# A nanobody against a cytidyltransferase-like domain-containing protein

Target, a cytidyltransferase-like domain-containing protein: MMNPLERLNALPEEITRTFHSDFLFLIGPDNIQHFPVRHWTHEQKLQELTKRFDHSLMVTTWQEHEVIYSPELPVFALIPKNINKK

Starting nanobody, numbered sequentially rather than by an antibody scheme: QVKLQQSGGGLVQPGGSLRLSCAASESIKSRNAMGWYRQAPGNQRELVATITSRGRIIYADSVKGRFTISRDNAKNTVYLQMNNLEPGDTAVYYCNLDIYYSVFDSDDYWGQGTQVTVSS

Predicted starting complex, target first:
Amino acid sequence: MMNPLERLNALPEEITRTFHSDFLFLIGPDNIQHFPVRHWTHEQKLQELTKRFDHSLMVTTWQEHEVIYSPELPVFALIPKNINKK
Amino acid sequence: QVKLQQSGGGLVQPGGSLRLSCAASESIKSRNAMGWYRQAPGNQRELVATITSRGRIIYADSVKGRFTISRDNAKNTVYLQMNNLEPGDTAVYYCNLDIYYSVFDSDDYWGQGTQVTVSS
Repeated sequence: MMNPLERLNALPEEITRTFHSDFLFLIGPDNIQHFPVRHWTHEQKLQELTKRFDHSLMVTTWQEHEVIYSPELPVFALIPKNINKK
Repeated sequence: QVKLQQSGGGLVQPGGSLRLSCAASESIKSRNAMGWYRQAPGNQRELVATITSRGRIIYADSVKGRFTISRDNAKNTVYLQMNNLEPGDTAVYYCNLDIYYSVFDSDDYWGQGTQVTVSS
């Protein structure tokens, strides 16, 4: 059974270094997609993920980044923390 | 190519009600979401309400308890019942259809827009 934290821990640092708060990342078993969300509220991000996943969503954290997933789906989302916060 | 035809809208006094309808030109077999966004002058388009093909419903916080979205899959039509309207609800309302071929791949479609004006 896939676990989003295990999958994130297995990613190369070259990829995880790209996690930036201007983007929202969709992470699948064979594909990573990102799209710009710099001016989105957190509500807007959740609205988009709810539409796109169309499943019950669970929330967890990886290295202080918010991770949103469904146990029924092989794709999850990562919302990077704002690196400019103190 | 899917087309969206909107109906409803108009001028209403505060506290009044309106019902919006939006029909898709064909049935959608893929996962999808149908709903409504609105845009007032000088503002960005914002989500009002949407209903997914699996029946999940999302409302903007500003309309919860006042607006009700529903869907008639036999008619490929989504409805927005807007009650207790306020001047802040004044906007052009756009029907939206998002079709998801996967979590990664999607298309979006938009209706022509209808004006809703809440004024005494």

Every structure and binding effect described here was computed, not measured.

## Step 1. Thr50→Tyr + Ile58→Val + Ser106→Pro

This triple mutant of the binder was predicted to bind less avidly than the parent sequence, here the starting design, and was dropped. In the parent, CDR2 residue Thr50 had rested on target Lys51, and Ile58 on target Gln47 and Thr50, all helical positions. Binder Ser106 had only grazed target Arg52.

The variant could not be placed reliably on the target. A bulky tyrosine may have crowded the helix, or the shorter valine left a gap, but no swap was isolated.

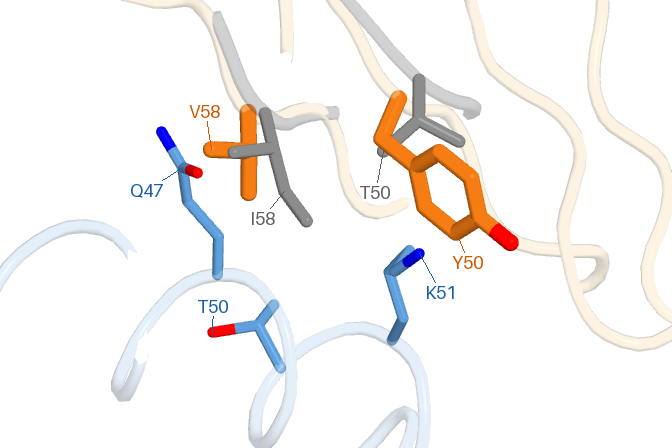
Ile58→Val and Thr50→Tyr overlaid on the parent's pose near target Gln47, Thr50 and Lys51, with old side chains gray, new ones orange and target residues blue. The close-ups each come from a single predicted structure, whose polar contacts are dashed; some don't hold up in repeat predictions, and the text doesn't count them.

## Step 2. Tyr100→Arg + Val103→Ile

The modelled interaction benefited from these two CDR3 swaps, and the variant became the parent sequence. Binder Tyr100 had lain against target Lys51 and Arg52, whereas arginine touched only Arg52, bringing like charges together. Ile103 kept valine's backbone hydrogen bond to target Arg52 and its packing against Phe53 and Val75.

The larger isoleucine may have filled that hydrophobic patch better, although the contacts did not clearly explain the gain.

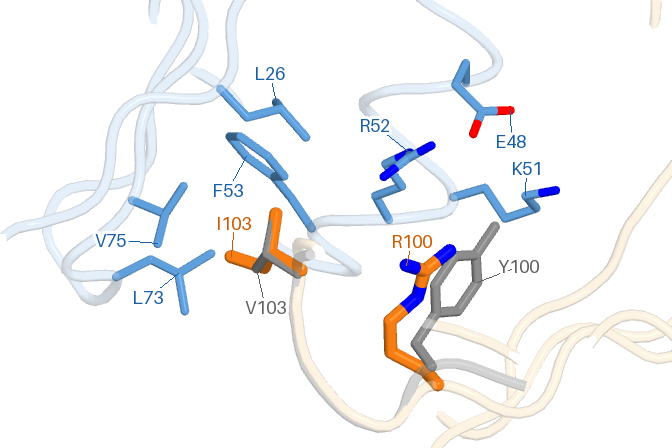
Val103→Ile and Tyr100→Arg among target Lys51, Arg52, Phe53 and Val75.

## Step 3. Arg31→Lys + Arg56→Val

The prediction placed this pair level with the parent sequence, which was retained. In CDR1, Arg31 had only brushed the target, while lysine settled against target Asp54. In CDR2, Arg56 had touched target Thr50 and His55 and hydrogen-bonded to Ser56; valine exchanged these contacts for packing against Asp54. Gains and losses may have cancelled.

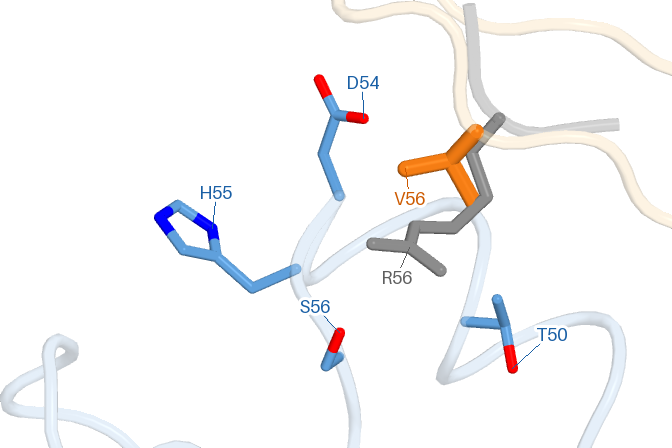
Arg56→Val beside target Thr50, Asp54, His55 and Ser56.

## Step 4. Met34→Arg + Thr52→Ile + Asp98→Glu

As a result of these swaps, predicted affinity increased, and all three were carried forward. Binder position 34 made no lasting target contact before or after. Ile52 lost threonine's hydrogen bond to target Asp54 but still leaned on it. Glu98 preserved the salt bridge to target Lys51, though it lay near the like-charged Glu48.

Elsewhere, binder Arg54 gained a salt bridge to target Asp54. Target Lys51 lost contact with binder Ala33, but met binder Thr50 and accepted a backbone hydrogen bond from Arg31. These indirect changes plausibly contributed, without pointing to any one swap.

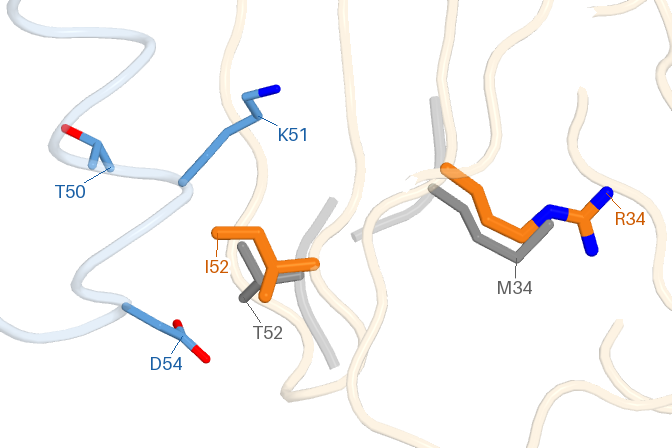
Thr52→Ile and Met34→Arg, shown with target Thr50, Lys51 and Asp54.

## Step 5. Tyr59→Ile

Tyr59→Ile was expected to leave the binder holding the target more tightly, and it joined the parent sequence. This CDR2 position was peripheral: tyrosine had skimmed target Glu43 and Gln47, and isoleucine skimmed only Glu43.

The benefit may therefore have been indirect. Binder Arg56 traded a hydrogen bond to the backbone of target His55 for a salt bridge to Asp54, so that this loop carboxylate now paired with both Arg54 and Arg56 of the binder.

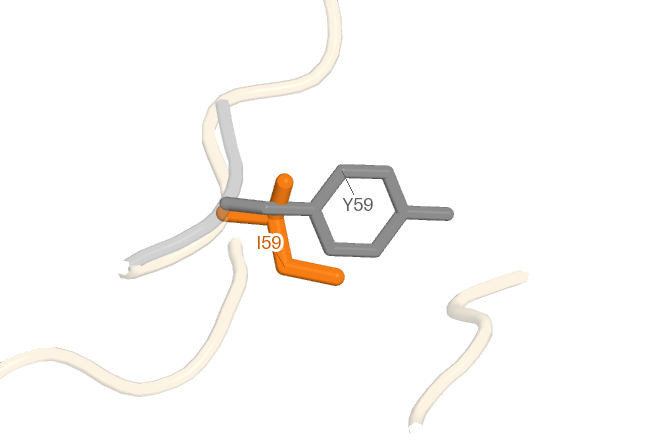
Tyr59→Ile, with no target residue near enough to be drawn.

## Step 6. Lys29→Ser + Arg54→Gly

When these swaps were introduced, the prediction was far looser binding, and the parent sequence stood. Binder Lys29 had made no persistent contact, whereas Arg54 had formed a salt bridge with target Asp54.

No dependable model of the complex emerged. Glycine removes that charge pair and makes a loop more flexible, so it was the likelier cause, though an effect of Ser29 could not be excluded.

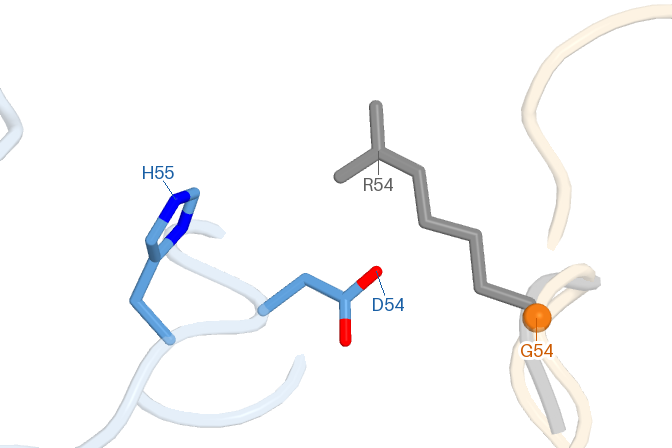
Arg54→Gly overlaid on the parent's pose beside target Asp54 and His55.

## Step 7. Arg100→Tyr + Ile103→Val

This mutant, which reversed step 2, was predicted to bind far less avidly than the parent sequence and was discarded. Tyr100 regained its packing against target Lys51 alongside Arg52. Val103 kept the backbone hydrogen bond to target Arg52 and still touched Phe53 and Val75, but no longer packed against Arg52.

These local changes seemed small for so large a loss. However, binder Arg54 and Arg56 both lost their salt bridges to target Asp54, suggesting that CDR3 influenced how CDR2 was seated.

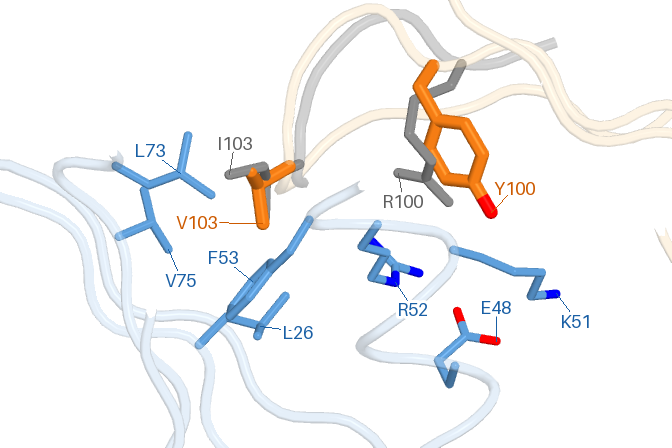
Ile103→Val and Arg100→Tyr among target Lys51, Arg52, Phe53 and Val75.

## Step 8. Arg31→Tyr + Ile52→Leu + Phe104→Leu

The computed interaction suffered greatly with these swaps, and none was kept. Binder Arg31 had hydrogen-bonded to the backbone of target Lys51 and Arg52, while tyrosine found no stable partner. Leu52 packed much as isoleucine had. Binder Phe104 had spread across target Leu26, Asn31, Gln33 and Val75, but leucine reached only Leu26 and Gln33.

Binder Arg56 also lost its salt bridge. The missing polar contacts and the smaller covered surface could each have mattered.

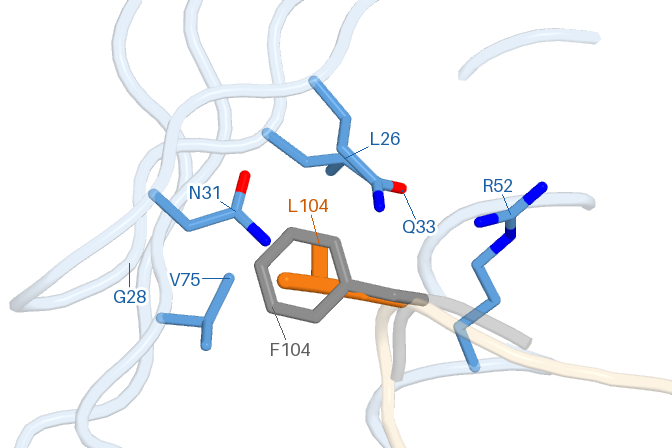
Phe104→Leu near target Leu26, Asn31, Gln33 and Val75.

## Step 9. Arg56→Ile

The prediction put Arg56→Ile far below the parent sequence, so arginine stayed. Isoleucine gave up the salt bridge to target Asp54 and the contact with His55, and instead set a hydrocarbon against the acidic residue.

Valine had been tolerated here in step 3, but with a companion swap and before the salt bridge had formed. Arginine's value thus appeared to depend on its reaching target Asp54.

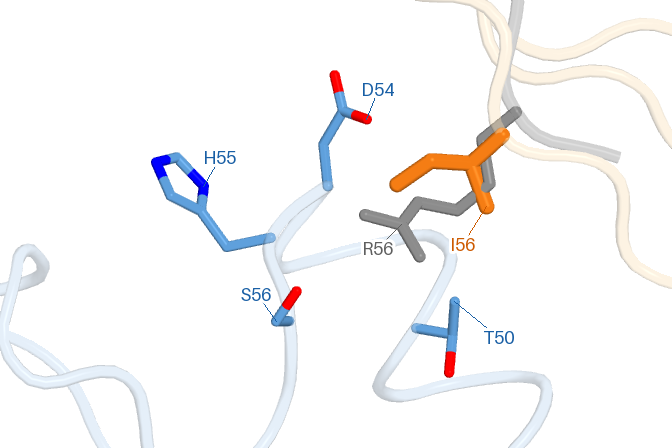
Arg56→Ile beside target Thr50, Asp54, His55 and Ser56.

## Step 10. Ile58→Met + Phe104→Leu

With this pair, predicted affinity decreased sharply, and the parent sequence was kept. Binder Ile58 had nestled against target Gln47, Thr50 and Lys51, and Phe104 had covered the patch around target Leu26.

The variant's position on the target was too uncertain to assign contacts. Leu104 had now appeared in two large losses, hinting that the ring mattered, but flexible methionine may also have fitted the helix less well than branched isoleucine.

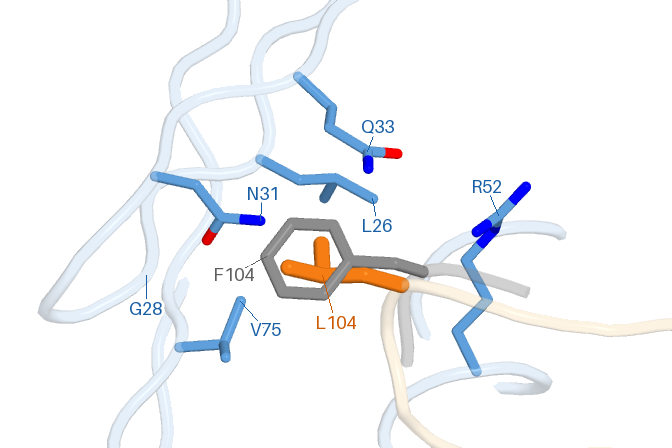
Phe104→Leu, shown with target Leu26, Gly28, Asn31, Gln33 and Val75.

## Step 11. Thr50→Asn + Ile52→Asn + Phe104→Tyr

These swaps were expected to leave binding about as tight as before, and were not adopted. Asn50 still lay against target Lys51, while Asn52 replaced packing on target Lys51 and Asp54 with a hydrogen bond to Asp54. Tyr104 retained phenylalanine's contacts and added hydrogen bonds to the backbone of target Gly28 and Asn31.

The new bonds brought no net predicted gain, perhaps because polar groups must shed water to form them.

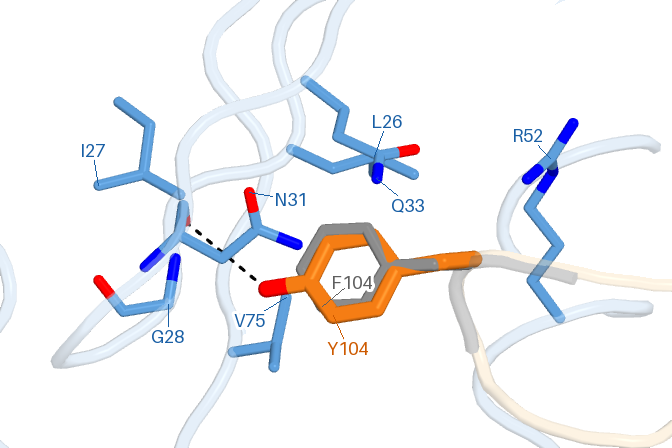
Phe104→Tyr near target Leu26, Gly28, Asn31, Gln33 and Val75.

## Step 12. Arg54→Asn

Introducing Arg54→Asn gave looser modelled binding, and the swap was set aside. Asparagine offered target Asp54 a hydrogen bond in place of a salt bridge. That aspartate also lost its salt bridge with binder Arg56 and its packing with Ile52, although Arg31 came into contact. A neutral donor apparently could not sustain the network as the cation had.

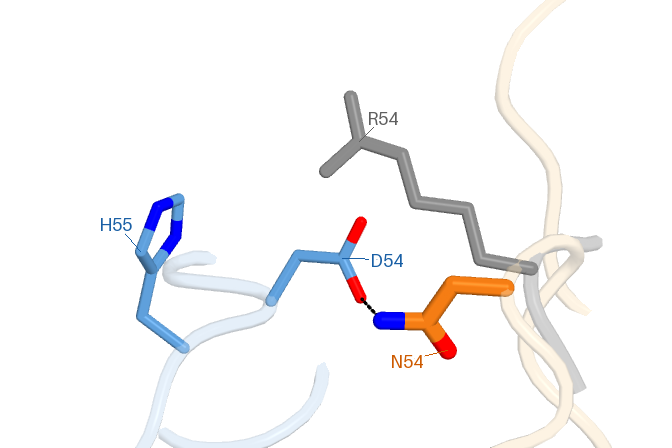
Arg54→Asn beside target Asp54 and His55.

## Step 13. Ala33→Val + Ile103→Met

This double mutant was predicted to bind much less avidly than the parent sequence and was rejected. Binder Ala33 had lain just within reach of target Lys51, while Ile103 had fitted against target Arg52, Phe53 and Val75.

Without a trustworthy structure for the variant, the cause remained open. Valine may have crowded the lysine, or unbranched methionine may have matched the hydrophobic patch poorly.

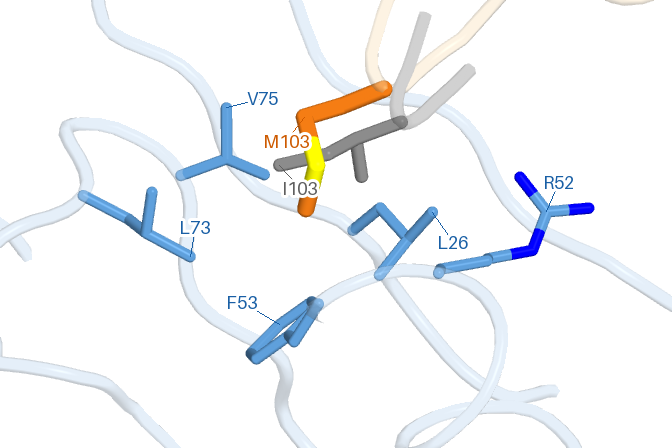
Ile103→Met, shown with target Leu26, Arg52, Phe53, Leu73 and Val75.

## Step 14. Ile99→Val

The calculation placed Ile99→Val level with the parent sequence, which stayed unchanged. Although it lay between two contacting CDR3 residues, position 99 did not engage the target steadily with either side chain, so trimming it presumably cost little.

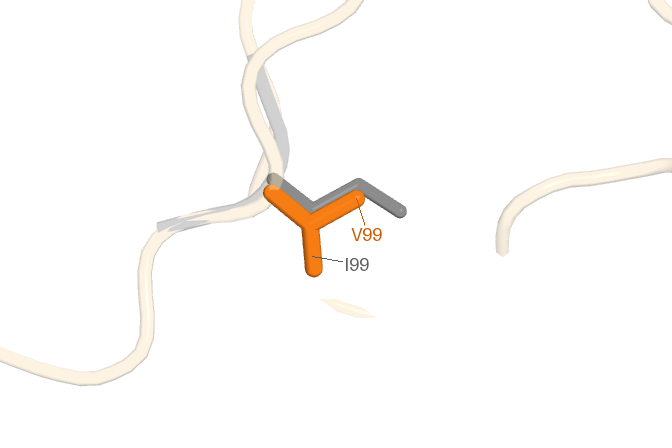
Ile99→Val, with no target residue close enough to appear.

## Step 15. Asp105→Ser

After Asp105→Ser, predicted affinity held, and the parent sequence was retained. The CDR3 aspartate had scarcely reached target Gln33, and serine made no lasting contact. Binder Phe104 gained a backbone hydrogen bond to target Gln33, without evident benefit.

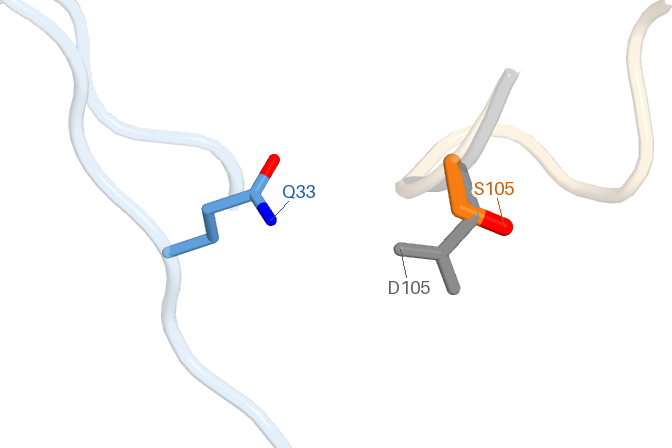
Asp105→Ser near target Gln33.

## Step 16. Ile99→Val + Asp105→Ser

Together, these swaps were expected to leave the binder about as tightly bound as the parent sequence, and neither was carried forward. Neither new residue held a target contact, and only the marginal touch on target Gln33 was lost, in keeping with the single swaps.

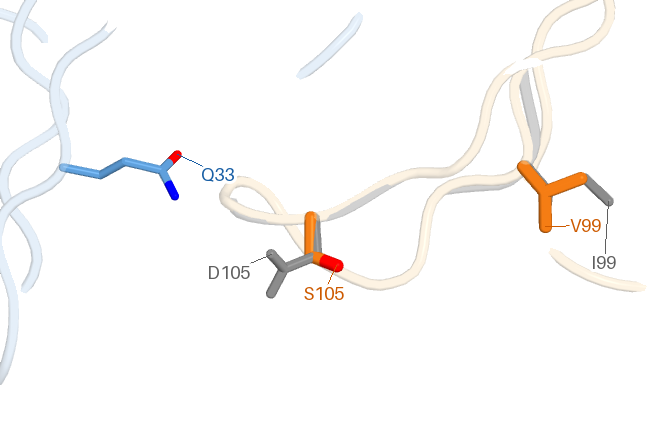
Asp105→Ser and Ile99→Val, shown with target Gln33.

## The resulting design

The best design was that of step 5, carrying Met34→Arg + Thr52→Ile + Tyr59→Ile + Asp98→Glu + Tyr100→Arg + Val103→Ile. It was predicted to bind far better than the starting nanobody, with a confidently modelled interface.

Final sequence: QVKLQQSGGGLVQPGGSLRLSCAASESIKSRNARGWYRQAPGNQRELVATIISRGRIIIADSVKGRFTISRDNAKNTVYLQMNNLEPGDTAVYYCNLEIRYSIFDSDDYWGQGTQVTVSS

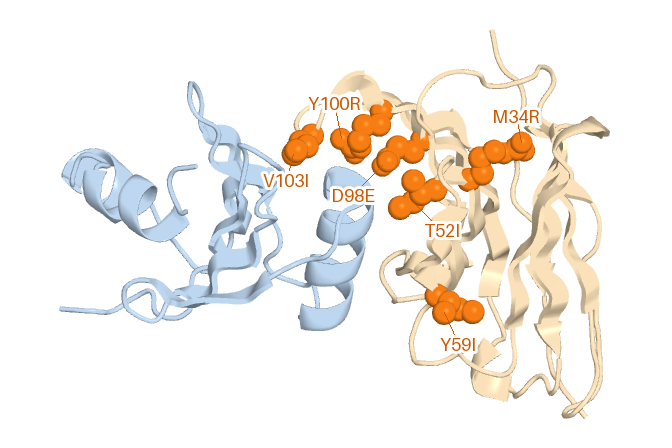
The whole final complex, with the target pale blue, the binder pale orange and side chains that differ from the start as orange spheres.

## What the target wants from a binder

The predictions favored positive charge around target Asp54, supplied by binder Arg54 and Arg56. Once both salt bridges had formed, replacing either arginine alone weakened modelled binding. They also favored branched Ile103 against target Phe53 and Val75, together with Arg100, and an aromatic ring at 104 over target Leu26, although these preferences came only from combined swaps.

Along the target helix, the favored design met Lys51 with the carboxylate of binder Glu98, hydrogen bonds from Tyr37 and Arg31, and packing from Thr50, Ile52 and Ile58. Framework Leu47 and Asp61 extended the interface to target Gln47 and Glu43.

The predictions argued against removing the CDR2 charges and, less directly, against leucine at 104, methionine at 103 or replacing Ile58. Binder positions 99 and 105 tolerated the modest swaps tried, but position 59 showed that even a peripheral residue could alter predicted binding.